# Designing a helical minibinder against ribosomal protein bL21

The target was bL21, a protein of the large subunit of the bacterial ribosome. Its site combined strands bearing hydrophobic side chains, including L39, L48 and V50, with loop residues such as N45 and K52.

Target sequence: MYAVVVTGGKQYRVSEGDVVYVEKLNAEVESTIELDNVLVVSKDNGELVVGKPVVEGAKVSAKVLAQGKEKKVIVFKYKRKKDYRKKQGHRQAYTKIQIEKINA

Starting binder: SEEERARQIEAAYDLMYEIVKLWNRARRGPSPELFRRIEEVLEELRRLVDRMDEESYELRFMKEFGRMIIEIVREKKAALAAQ

The 83-residue binder faced this site with helices 1 and 3. All structures and binding effects described here were inferred by computation, not observed in experiments.

## 1. N24R

Binder N24, in helix 1, hydrogen-bonded to the backbone of target L48. With arginine in its place, the design was predicted to bind more weakly than the start. The model could not place this variant reliably, but a long, flexible side chain may have been a poor substitute for a short amide at a strand backbone.

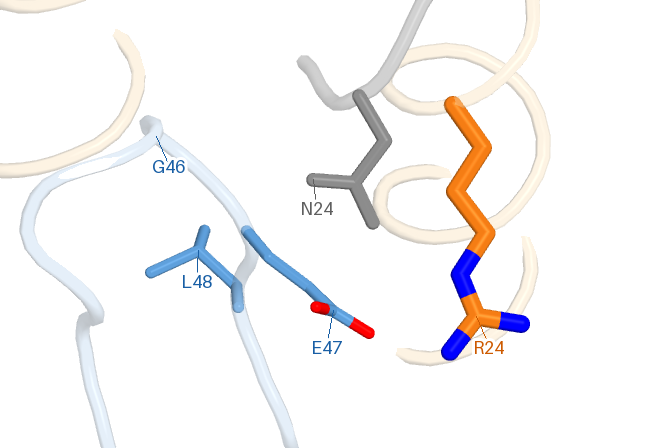
N24R beside target G46, E47 and L48, with the old side chain gray, the new one orange and target residues blue. These views use one predicted model apiece and draw its polar contacts as dashes; the text counts only contacts that most of the models share.

## 2. W23Y

Binder W23, also in helix 1, hydrogen-bonded to the backbone of target G46 and rested against target L48. Tyrosine left predicted binding about the same, and was not adopted. The variant's placement was too uncertain to show what the smaller ring did.

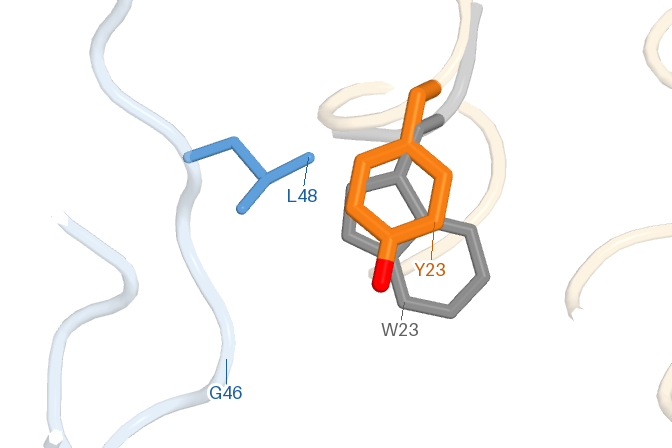
W23Y near target G46 and L48.

## 3. R27W

Further along helix 1, binder R27 lay against target G46 and E47 and hydrogen-bonded to the backbone of target N45. The predicted effect of tryptophan was negative. No dependable binding geometry emerged, though the rigid indole may have been too bulky for this spot.

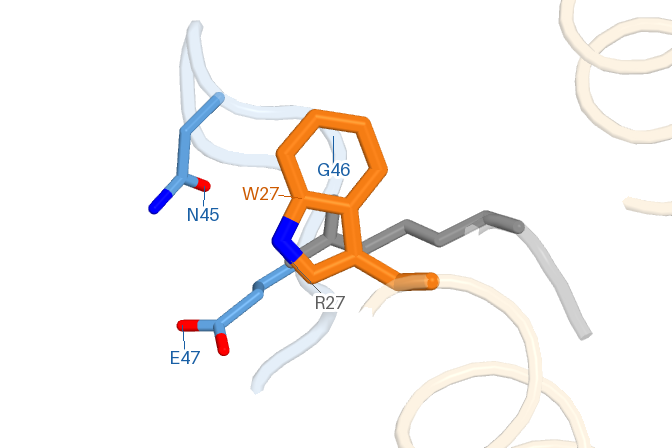
R27W near target N45, G46 and E47.

## 4. E64Y

Binder E64, in helix 3, only grazed target Q11. Tyrosine brought a predicted gain, and this variant became the current lead. The ring settled against target V4, probably burying nonpolar surface that the carboxylate could not use. Elsewhere, binder N24 gained contact with target E47, while binder M68 lost touch with target L48.

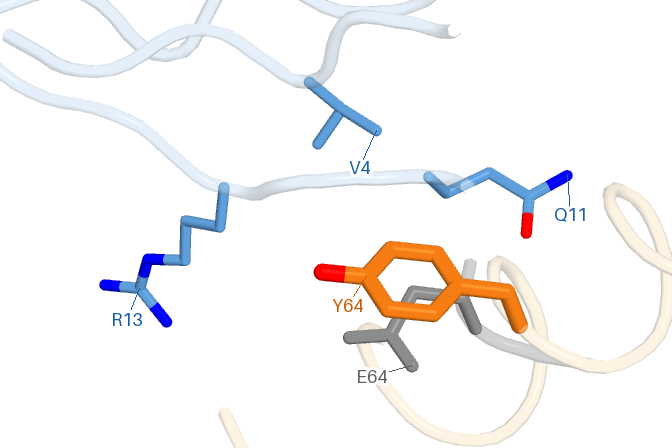
E64Y near target V4, Q11 and R13.

## 5. Y17E+R27L

In the current lead, binder Y17 of helix 1 leaned on target V50 and K52, while binder R27 added a salt bridge with target E47 to its earlier contacts. The modelled interaction became much stronger, and both substitutions were carried forward.

Binder E17 formed a salt bridge with target K52. Binder L27 gave up the arginine's polar bonds but still covered target G46 and E47. Charge pairing and compact nonpolar packing could each have helped, but neither substitution was tested alone.

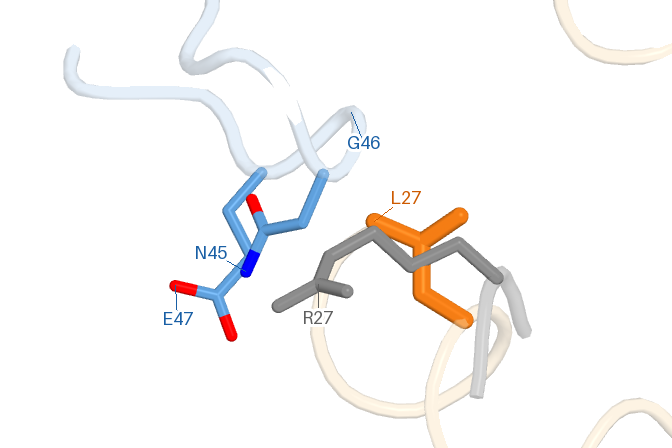
R27L near target N45, G46 and E47.

## 6. M52F+I69F

Binder M52, in a loop, had no persistent contact with the target, and binder I69, in helix 3, just brushed target L48. The double variant was less likely than the current lead to bind, by the model. Binder F52 stayed clear of the target while F69 pressed against target L48, so fuller contact did not translate into a predicted gain.

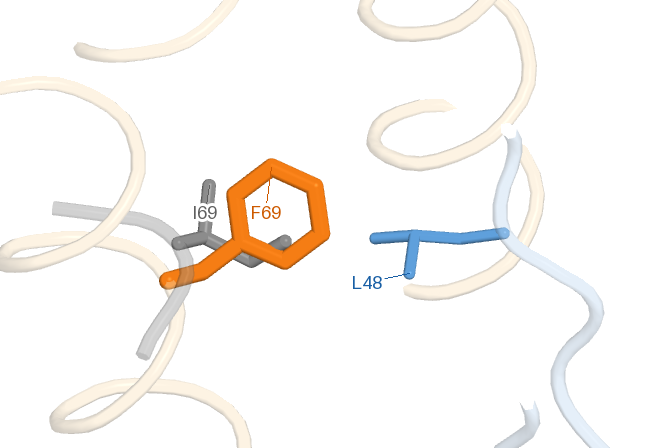
I69F beside target L48.

## 7. E17A+L27F

Binder E17 was paired with target K52, and binder L27 covered target G46 and E47. Replacing both gave a predicted loss. The alanine made only glancing contact with target V50 and K52, and the phenylalanine lay against target N45 and G46. The missing salt bridge, the larger ring or both may have been responsible.

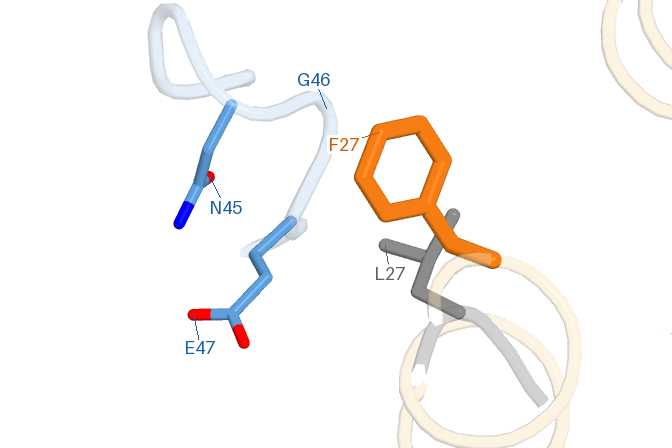
L27F near target N45, G46 and E47.

## 8. I69Y

Tyrosine replaced binder I69, which had lightly touched target L48. This variant was predicted to bind far more weakly, and its position on the target was unresolved. An aromatic ring may have crowded this hydrophobic spot, with the hydroxyl adding a polar group that was costly to bury.

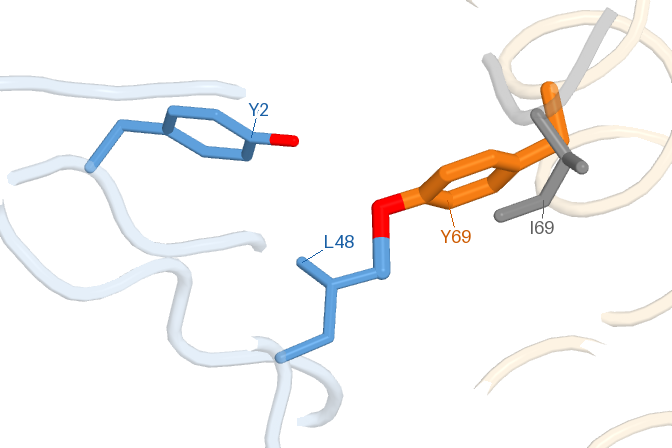
I69Y near target Y2 and L48.

## 9. R60Y+I69S

In helix 3, binder R60 hydrogen-bonded to the backbone of target G9, while binder I69 skimmed target L48. The predicted effect was strongly negative, and the model found no convincing arrangement of the complex. Losing the arginine's hydrogen bond or swapping a hydrophobic side chain for a small polar one could each have contributed.

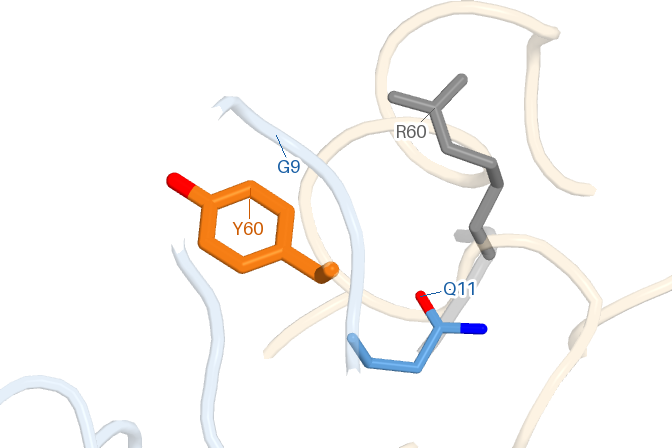
R60Y near target G9 and Q11, with the variant superimposed on the earlier design's pose.

## 10. W23Y

This substitution was repeated in the current lead, where binder W23 still bonded to the backbone of target G46 and touched target L48. Again the modelled interaction was essentially unchanged, and tryptophan stayed. The tyrosine kept the contact with target L48 but not the hydrogen bond, suggesting that this bond was dispensable.

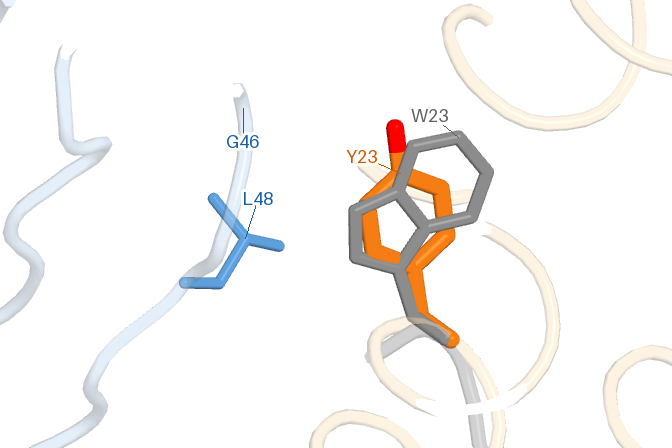
W23Y beside target G46 and L48.

## 11. N24Y+Y64M

Binder N24 touched target E47 and bonded to the backbone of target L48, while binder Y64 rested on target V4. Changing both produced a large predicted loss, with no trustworthy model of the complex. Earlier variants had favored both original residues, so either substitution could have been costly.

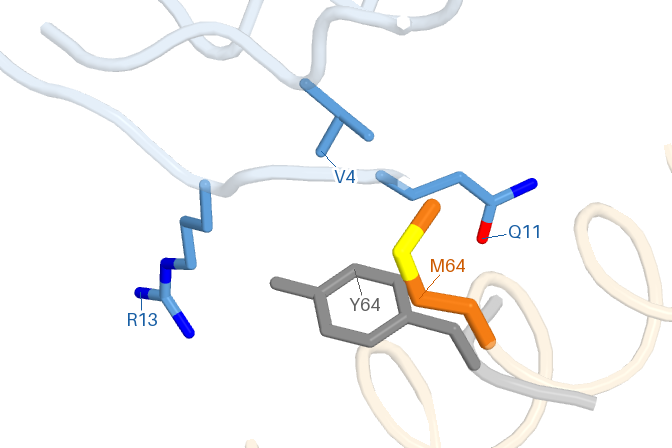
Y64M near target V4, Q11 and R13.

## 12. I69F

Phenylalanine alone now replaced binder I69 at its marginal contact with target L48. The modelled interaction grew weaker. The ring again lay against target L48, and this substitution was evidently enough to explain the direction of variant 6. With tyrosine also disfavored, the position appeared ill suited to aromatic bulk.

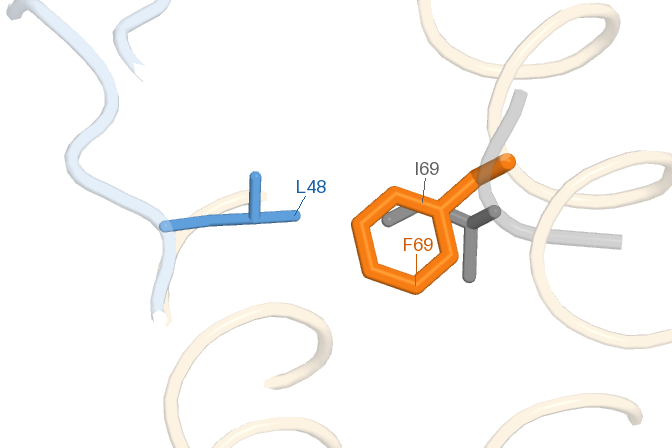
I69F next to target L48.

## 13. W23Y+Y64E

Binder W23 contacted target G46 and L48, and binder Y64 covered target V4. The variant was less likely to bind, by the model. Binder Y23 retained contact with target L48 and binder F61 picked up target Q11, but the restored glutamate found no lasting partner. Because W23Y alone had been neutral, removal of the ring at position 64 was the probable cause.

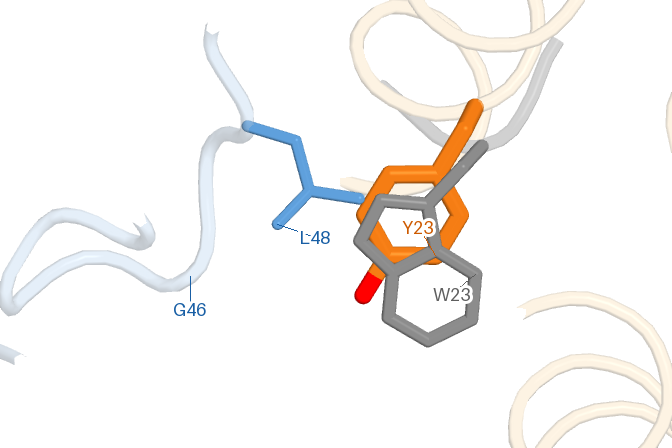
W23Y near target G46 and L48.

## 14. R51E

Binder R51, in helix 2, did not consistently reach the target. Reversing its charge made no appreciable difference to predicted binding, and the current lead was retained. The glutamate also stayed out of contact, which probably explained the indifference.

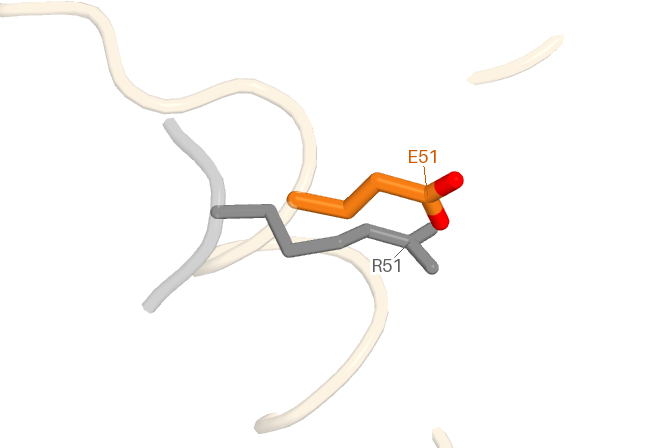
R51E, with no target residue close enough to be drawn.

## 15. V20I

Binder V20, in helix 1, nestled against target L48 and V50. With isoleucine, the design was predicted to bind more weakly. Both contacts survived, and binder F61 also reached target V50, so the contacts alone did not account for the loss. The extra carbon may have overfilled a snug space.

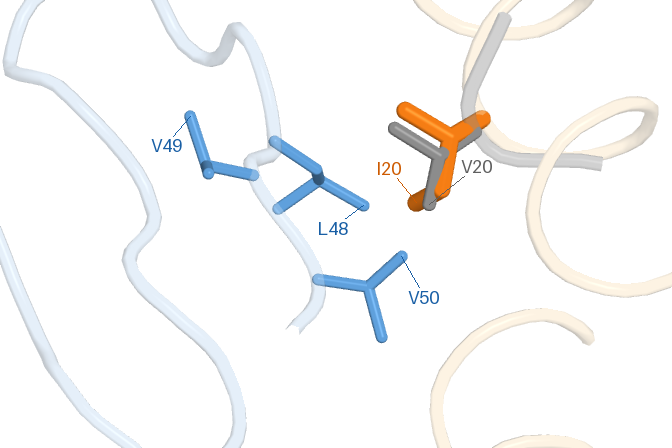
V20I near target L48, V49 and V50.

## 16. K77M

Binder K77, late in helix 3, had no regular partner on the target. The methionine variant was predicted to bind much more tightly and became the current lead.

The methionine did not engage the target either, but the binder settled into a different position. Binder F61 gained target P53, and binder F65 gained target L39 and G51. A salt bridge between binder D14 and target K52 disappeared, as did the contacts of binder W23 with target L48 and binder Y57 with target V6. The effect was presumably indirect, and the contacts did not reveal how the substitution caused it.

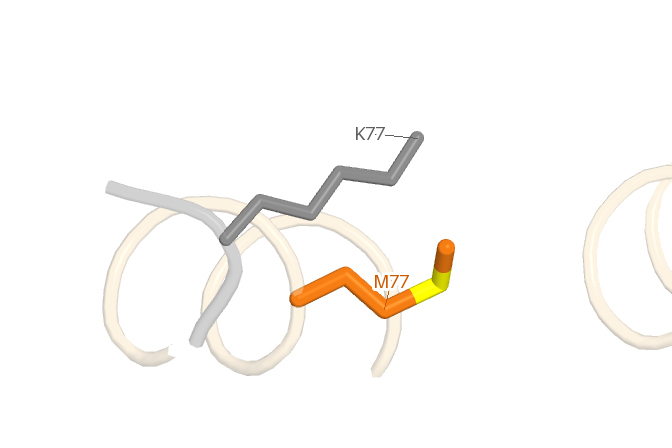
K77M, with the old binder superimposed on the new pose and no target residue close enough to be drawn.

## The final design and the target's preferences

The best design overall carried Y17E+R27L+E64Y+K77M. It was predicted to bind far more tightly than the start, through a confidently modelled interface.

Final binder: SEEERARQIEAAYDLMEEIVKLWNRALRGPSPELFRRIEEVLEELRRLVDRMDEESYELRFMKYFGRMIIEIVREKMAALAAQ

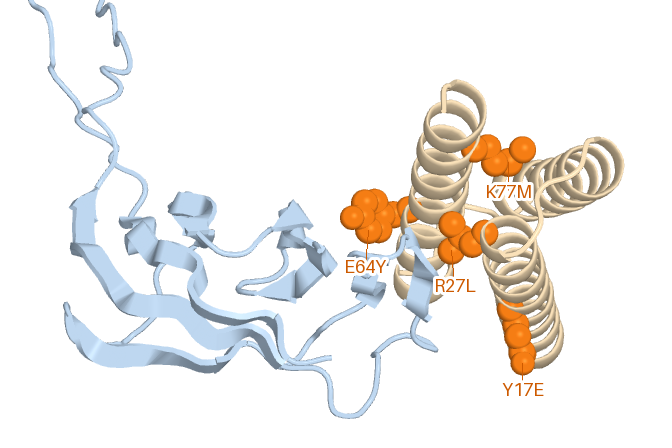
The whole final complex, with the target pale blue, the binder pale orange and side chains that differ from the start as orange spheres.

The predictions favored a hydrophobic center with polar contacts around it. On helix 1, this meant a small valine at 20 against target L48 and V50, and asparagine at 24 bonding to the backbone of target L48. Glutamate at 17, facing target K52, and leucine at 27, over target G46 and E47, were favored as a pair. Position 23 accepted tryptophan or tyrosine.

On helix 3, the predictions favored tyrosine at 64, which finally lay against target Q11, isoleucine at 69 against target V50, and methionine at 77, outside the interface. Binder F61, F65, M68 and I72 between them covered target V4, L39, L48, V50 and P53. At the margins, binder Y13 touched target K52 and P53, binder E75 paired with target R13, and binder K76 hydrogen-bonded to target S42 and G46. These seven binder positions were never varied, so their preferences remained untested.

The predictions argued against glutamate at 64 and against added bulk in the binder: isoleucine at 20, arginine at 24, tryptophan at 27, and phenylalanine or tyrosine at 69.